Engineer: The target is a bacterial cupin: MKGGPSIKHLDDVPAEEMLRYEFADGRTASIWEKWIELSPRYFAFWNKWDPGAISSQHGHTGDHSNFILAGEIRCGDVVARAGTHIMLEWGDVFGPWEAGPEGCELYGFIAGEGQPFSGDTTAYEALLKARGARSVPLPMPKRLPPWILAKLGLPFTSSTTNWTAST

The starting nanobody, numbered sequentially along its chain, is: QVQLVESGGGLVQAGGSLRLSCAASGSTFPINLMGWYRQAPGKQRELVAAIFTTGGTFYGDFVKGRFTISRGNAKNTVYLQMNSLSVEDTAVYYCAADVPPLLTGVERYWGQGTQVTVSS

Predicted starting complex, target first:
Amino acid sequence: MKGGPSIKHLDDVPAEEMLRYEFADGRTASIWEKWIELSPRYFAFWNKWDPGAISSQHGHTGDHSNFILAGEIRCGDVVARAGTHIMLEWGDVFGPWEAGPEGCELYGFIAGEGQPFSGDTTAYEALLKARGARSVPLPMPKRLPPWILAKLGLPFTSSTTNWTAST
Amino acid sequence: QVQLVESGGGLVQAGGSLRLSCAASGSTFPINLMGWYRQAPGKQRELVAAIFTTGGTFYGDFVKGRFTISRGNAKNTVYLQMNSLSVEDTAVYYCAADVPPLLTGVERYWGQGTQVTVSS
Repeated sequence: MKGGPSIKHLDDVPAEEMLRYEFADGRTASIWEKWIELSPRYFAFWNKWDPGAISSQHGHTGDHSNFILAGEIRCGDVVARAGTHIMLEWGDVFGPWEAGPEGCELYGFIAGEGQPFSGDTTAYEALLKARGARSVPLPMPKRLPPWILAKLGLPFTSSTTNWTAST
Repeated sequence: QVQLVESGGGLVQAGGSLRLSCAASGSTFPINLMGWYRQAPGKQRELVAAIFTTGGTFYGDFVKGRFTISRGNAKNTVYLQMNSLSVEDTAVYYCAADVPPLLTGVERYWGQGTQVTVSS
């Protein structure tokens, strides 16, 4: 029998810096993530995109809902301002994404395994060049639960990669 | 930075076989997906095969069972076994790796490419 619902306020969830971009003029922009619910069956998160932060065209191995809470995020001619819902089903790709001049805050939910994968990189590379931006490597977040590392980062082996999520 | 090193390209007769190898190094984050893309002169780069760390595989429609992607024993190594090659398979073959930041995006890295030439 379960002990009841998980209830969390965002103020009590720590933020992790997940992506950072450096621009030719010396400024930076990052994407910050709070892991509200991290489960083998789903992932609920909050993102804050600094002004001008960029993400590649990508999809996930799970249905992926996003709701824009503040600011806006852009993909080509699409401008998703606060109040916009974006639904990407398993295997859909969309992007590249760029936060507007005020940045963007969103809530997201990914069902299933939720593994990200790249779509076409041509437009993303062109956007980075047009903005004078490049992504910067970051260390692995220390708060990442060990089971998520096994799910995401098991070494490639020839035949028998076995793991069990535990929390 | 992530570095990808391909090997195994070359010249082969039509109907022949080649095995491509790729090893990735330098990643702080776990590599989520590795795969092979190809580009022939005047054409866009297209997916050949990809494999997730969980074992799921994807193939381009043109593969039609002729190619097999697999993971190696060595960390972050993949192979592409290419059988029944035809002149239409002549291209530069690129290894690619997706390195996710967790859950919100992915960064793709490319190898320098290895030439595969199929002669009739």

Analyst: The structures and binding outcomes discussed here are computed predictions, not measurements.

Engineer: The first nanobody mutant has T to E at position 53 and L to W at position 103. What happens?

Analyst: T53 rests against target F156, while L103 touches target F43 and makes a backbone hydrogen bond to H60. The pair is predicted to be harmful, so the starting design remains the parent sequence. No reliable pose emerges, though the added charge or bulk may fit poorly beside those aromatic rings.

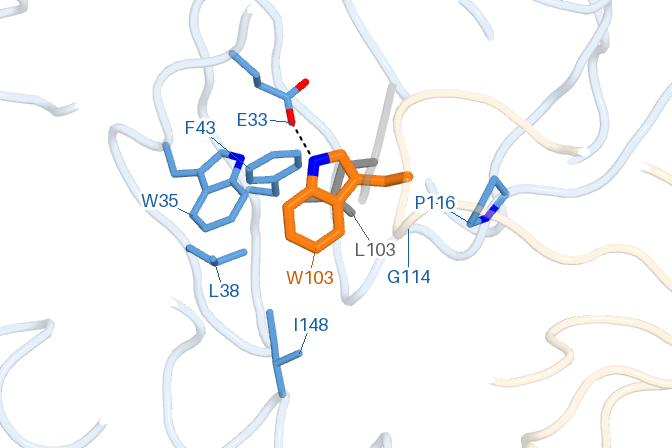
L to W at position 103, with the old side chain gray, the new one orange and target residues, including W35, F43 and I148, blue. Dashes in these pictures mark polar contacts in a single prediction; some don't hold up in repeat predictions, and the text doesn't count them.

Engineer: What about N to M at position 32 and V to Q at position 106?

Analyst: N32 hydrogen-bonds to target Q115 and the P116 backbone. V106 lies against target P116, F117 and S118, and its backbone bonds to S56. This mutant is predicted to destabilize the complex greatly. Its placement is uncertain, but polar glutamine may suit valine's largely nonpolar site badly.

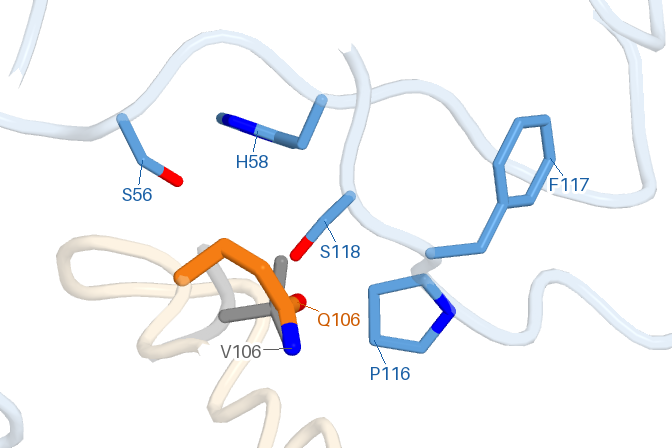
V to Q at position 106, overlaid on the parent's pose near target S56, P116 and F117.

Engineer: And F to Y at position 29 with N to W at position 32?

Analyst: F29 contacts target M140 and P141, and N32 has those bonds to Q115 and P116. Together the mutations are predicted to be very harmful. Without a dependable pose, crowding by the much larger tryptophan is only a possibility.

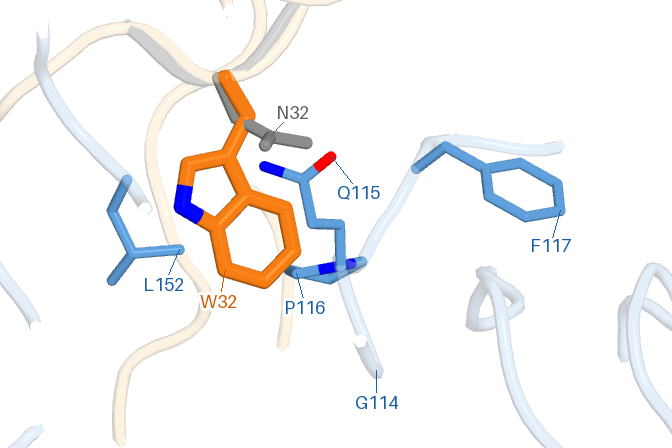
N to W at position 32, superimposed on the parent's pose beside target Q115, P116 and L152.

Engineer: How do D to E at position 98 and E to D at position 107 fare?

Analyst: D98 hydrogen-bonds to the side chain and backbone of target S118, and E107 to target Y124. The exchange is predicted to destabilize the complex severely, leaving no clear binding mode. Both charges are preserved, which suggests that reach matters at one or both sites.

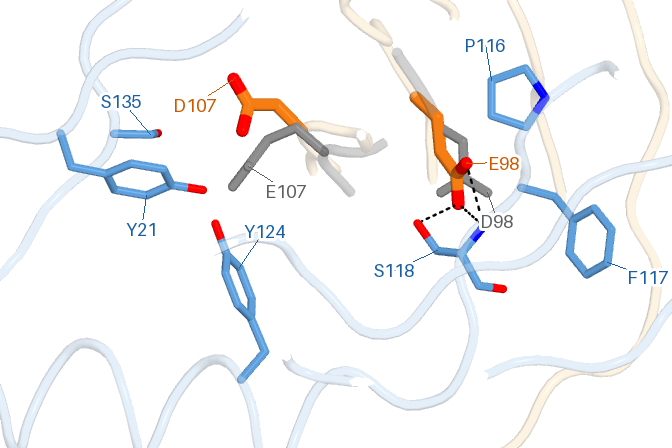
D to E at position 98 and E to D at position 107, with target S118 and Y124.

Engineer: Take F to L at position 29 and T to I at position 104.

Analyst: F29 sits on target M140 and P141, and T104 against target E33. These mutations are predicted to be harmful. The new contacts are unresolved, although losing a hydroxyl beside an acidic residue is a plausible cost.

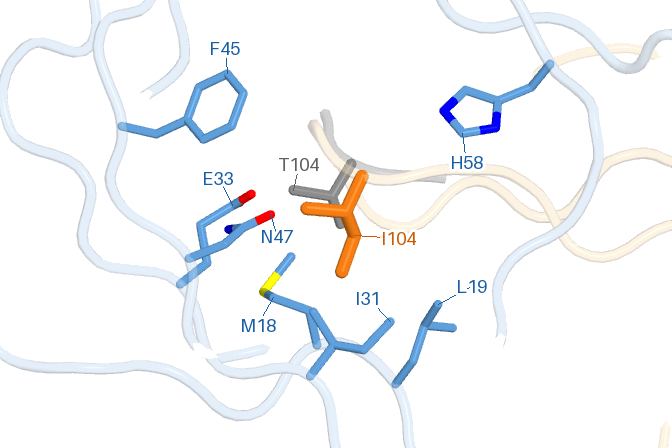
T to I at position 104, near target E33, F45 and H58.

Engineer: What comes of I to Y at position 31 and T to N at position 54?

Analyst: I31 only grazes target F156, and T54 hydrogen-bonds to target Q115. The pair is predicted to be harmless but offers no gain, so the parent sequence stays. Y31 finds no lasting contact, and N54 just brushes target E113 and Q115. Elsewhere, binder T104 gains a bond to target E33 while binder L102 leaves target L152, so gains and losses may cancel.

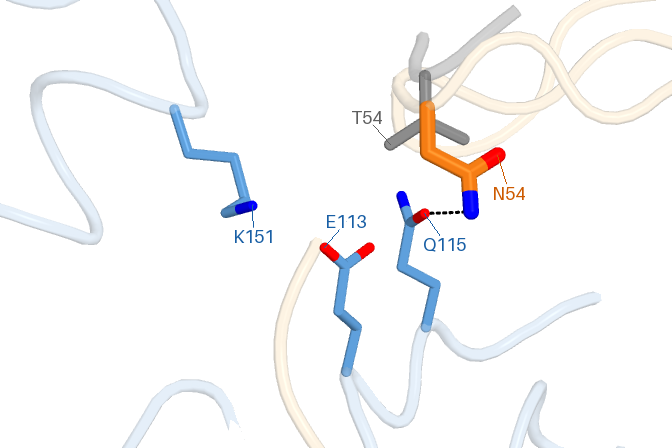
T to N at position 54, beside target E113, Q115 and K151.

Engineer: Suppose F to L at position 29 comes with I to V at position 31.

Analyst: F29 meets target M140 and P141, while I31 skims target F156. Shrinking both is predicted to destabilize the complex. The pose is uncertain, but both mutants with leucine at 29 fall behind, hinting that this patch prefers an aromatic ring.

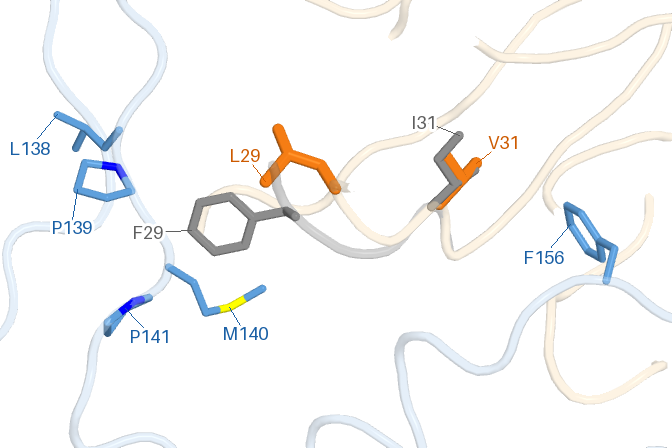
F to L at position 29 and I to V at position 31, overlaid on the parent's pose with target M140, P141 and F156.

Engineer: How about L to T at position 33, T to S at position 54 and R to Q at position 108?

Analyst: On the target, L33 touches F117, T54 bonds to Q115, and R108 lies along S118 and T121. The trio is predicted to be harmful and gives no trustworthy pose. Each side chain gets smaller, so lost packing could contribute.

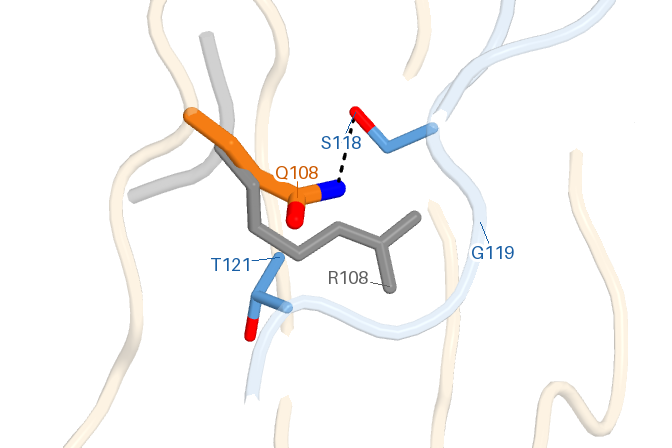
R to Q at position 108, near target S118, G119 and T121.

Engineer: Consider P to V at position 30, L to E at position 103 and E to V at position 107.

Analyst: P30 contacts target M140, L152 and G153, L103 meets target F43 and H60, and E107 bonds to target Y124. This combination is predicted to be strongly harmful. Its geometry is unsettled, but burying a carboxylate beside F43 could be costly.

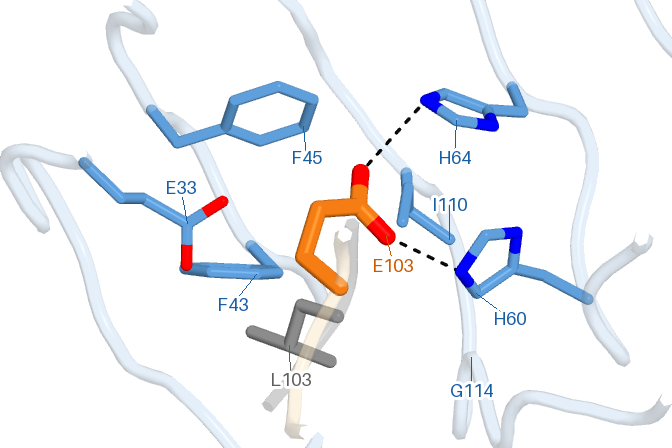
L to E at position 103, among target E33, F43 and H60.

Engineer: What if F to Y at position 29 accompanies E to D at position 107?

Analyst: F29 covers target M140 and P141, and E107 bonds to target Y124. The mutant is predicted to destabilize the complex sharply, with no credible pose. Aspartate at 107 appears in two large setbacks and may be too short, though neither isolates it.

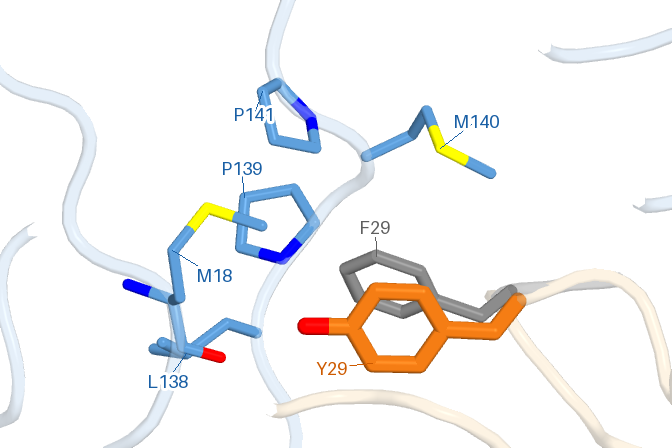
F to Y at position 29, placed on the parent's pose beside target P139, M140 and P141.

Engineer: And D to N at position 98, P to L at position 101 and T to H at position 104?

Analyst: D98 bonds to target S118, P101 touches target M18 and L19, and T104 adjoins target E33. These are predicted to be very harmful together, and the parent sequence is still the original. No firm pose identifies a cause, but disturbed S118 bonds or crowding by histidine might contribute.

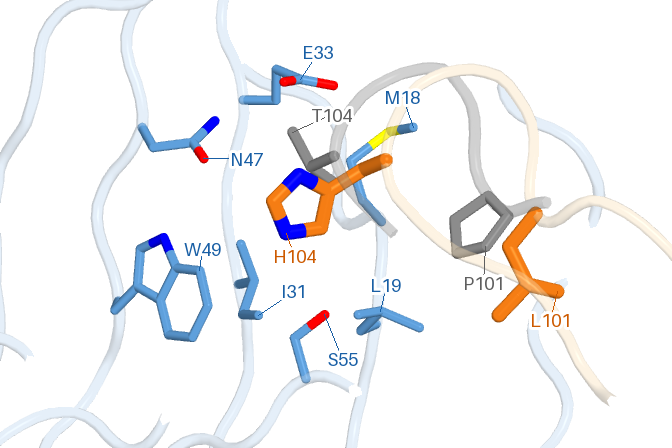
T to H at position 104 and P to L at position 101, with target M18, L19 and E33.

Engineer: What follows from G to R at position 56, L to F at position 103 and G to Y at position 105?

Analyst: G56 has no stable partner, L103 meets target F43 and H60, and G105 hardly reaches target S55 and H58. This mutant is predicted to stabilize the complex and becomes the parent sequence.

In a shifted pose, R56 lies on target W90 and forms a salt bridge with E113. F103 keeps leucine's contacts and adds target G114, I148 and K151. Y105 nestles among target M18, L19, I31, S55 and H58, hydrogen-bonding to N47 and W49. Binder T104 gains a bond to target E33, while binder E107 loses its bond to Y124. Filling space and pairing charges probably help, but no single mutation can take the credit.

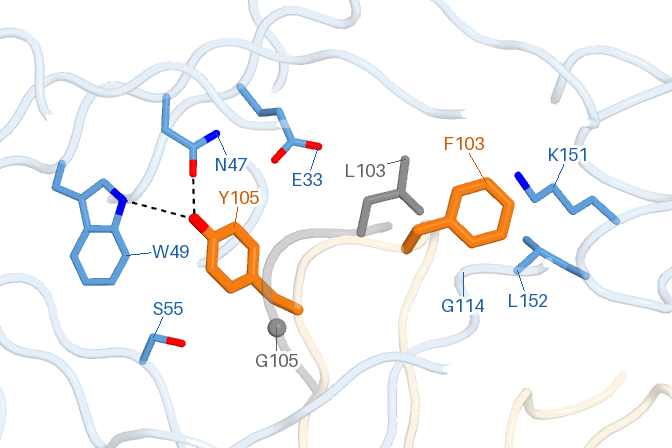
L to F at position 103 and G to Y at position 105, with target N47, W49, G114 and K151.

Engineer: From that parent, what do N to Q at position 32 and F to E at position 103 do?

Analyst: N32 bonds to the target's P116 backbone, and the F103 ring sits among target F43, G114, I148 and K151. Replacing both is predicted to be highly harmful. The pose is unresolved, but another setback involving glutamate at 103 suggests this pocket disfavors negative charge.

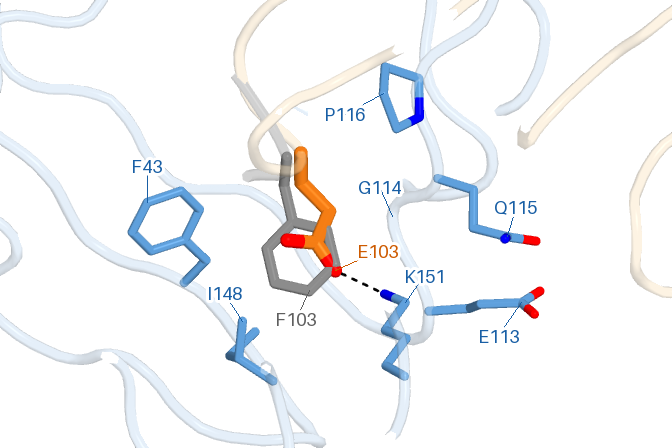
F to E at position 103, near target F43, I148 and K151.

Engineer: What about L to F at position 33, T to I at position 104 and R to H at position 108?

Analyst: L33 touches target F117, and R108 target T121. T104 hydrogen-bonds to target E33 and, through its backbone, to H58 and H60. The set is predicted to destabilize the complex and is dropped.

The binder shifts, with F33 still on F117 and H108 adding a bond to target S118. I104 makes only glancing contacts, and binder N32 loses its bond to target P116. Losing threonine's hydrogen bonds may outweigh the gains.

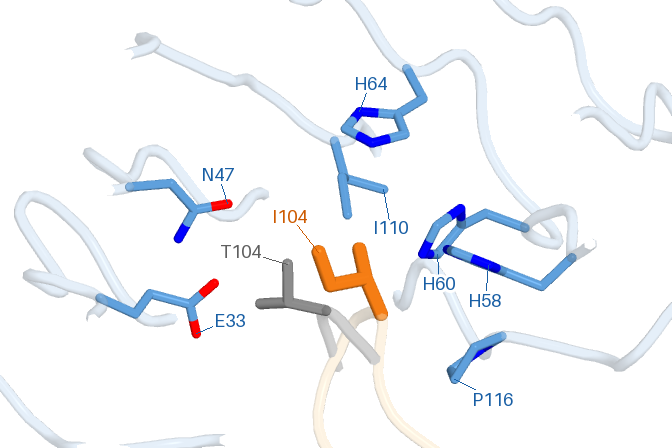
T to I at position 104, beside target E33, H58 and H60.

Engineer: How do N to T at position 32 and P to I at position 101 turn out?

Analyst: N32 bonds to the target's P116 backbone, while P101 now only brushes target M18, M140 and L152. The pair is predicted to be very helpful, and both mutations enter the parent sequence.

The pose moves, setting T32 against target Q115 and L152, and I101 against target M18 and L19. Binder I31 and M34 also gain contact with target F156. Compact, branched side chains may suit these largely nonpolar surfaces, and asparagine's hydrogen bond appears dispensable.

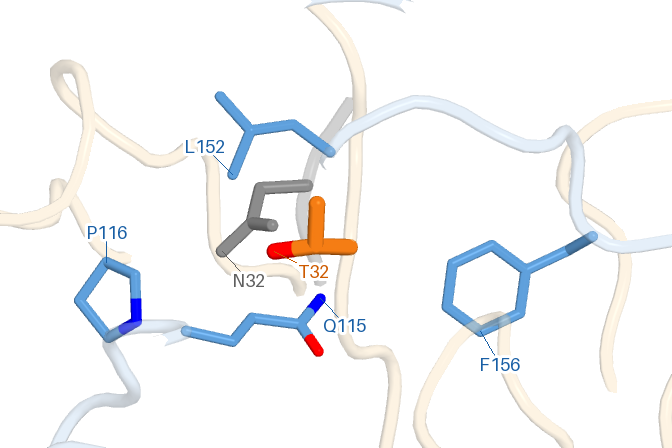
N to T at position 32, with target Q115, P116 and L152.

Engineer: And I to F at position 51 with F to Q at position 103?

Analyst: I51 touches target F156, and F103 is surrounded by target L38, F43, I148, K151 and L152. This mutant is predicted to be harmful, so it is not kept. F51 has no persistent contact. Q103 retains F43 and the backbone bond to target H60 and adds a bond to the target's E113 backbone, but that probably cannot repay the lost hydrophobic packing.

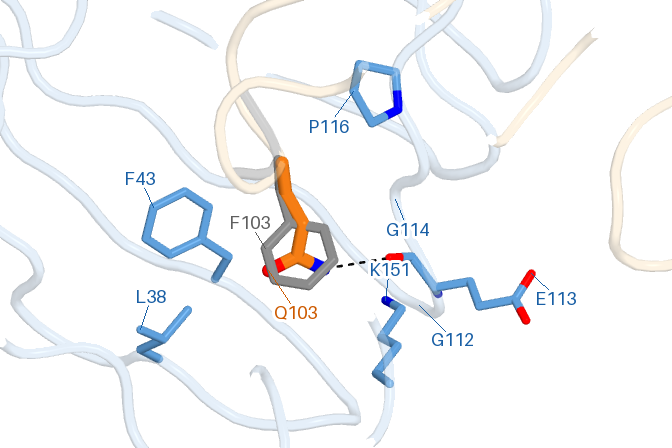
F to Q at position 103, among target L38, F43, E113 and K151.

Engineer: What happens with F to Y at position 29 and P to A at position 100?

Analyst: F29 rests on target M140, and P100 on target P116 and L152. The mutations are predicted to stabilize the complex and are carried forward. Y29 spans target P139, M140 and P141, while A100 keeps only P116. Binder T53 gains a bond to the target's L152 backbone, though binder R45 loses a salt bridge to target E125.

Broader ring contact or a less constrained loop may explain the gain. Tyrosine at 29 also appears in two rejected mutants, so its companions or the surrounding sequence probably matter.

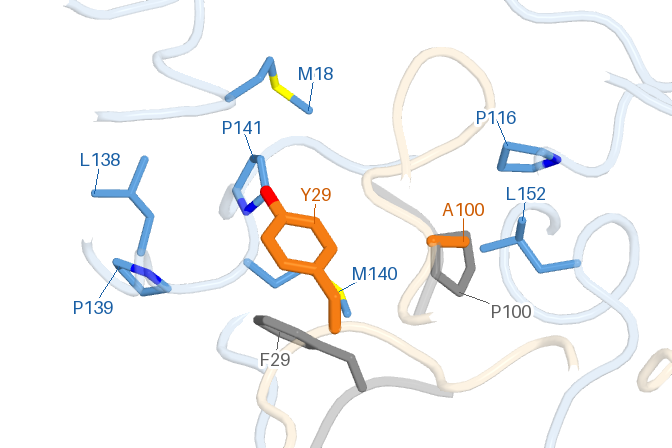
F to Y at position 29 and P to A at position 100, with target P116, P139, M140 and P141.

Engineer: Which design is best overall?

Analyst: That last mutant, which is predicted to form a far more stable complex than the starting design: QVQLVESGGGLVQAGGSLRLSCAASGSTYPITLMGWYRQAPGKQRELVAAIFTTGRTFYGDFVKGRFTISRGNAKNTVYLQMNSLSVEDTAVYYCAADVAILFTYVERYWGQGTQVTVSS

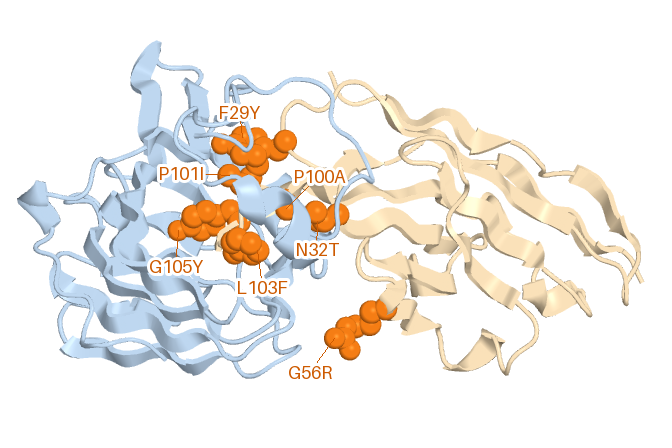
The whole final complex, with the target pale blue, the binder pale orange and side chains that differ from the start as orange spheres.

Engineer: What does this target want from a binder?

Analyst: The predictions favor an interface centered on CDR3. Hydrophobic I101 and L102 cover target M18, F103 fills the pocket by target F43 and I148, and V106 lies on target P116 and F117. Hydrogen bonds run from binder D98 to target S118, from T104 to target E33, and from the Y105 side chain to target N47 and W49.

Around that core, they favor an aromatic residue at binder position 29, compact threonine at 32 and small alanine at 100. Binder F52 and F58 supply rings against target F117 and W90, and R56 supplies a positive charge beside target E113.

They disfavor mutants with glutamate or glutamine at 103, long or bulky residues at 32, isoleucine or histidine at 104, or altered acids at 98 and 107. Since every mutant combines mutations, each of these single-position preferences remains an inference.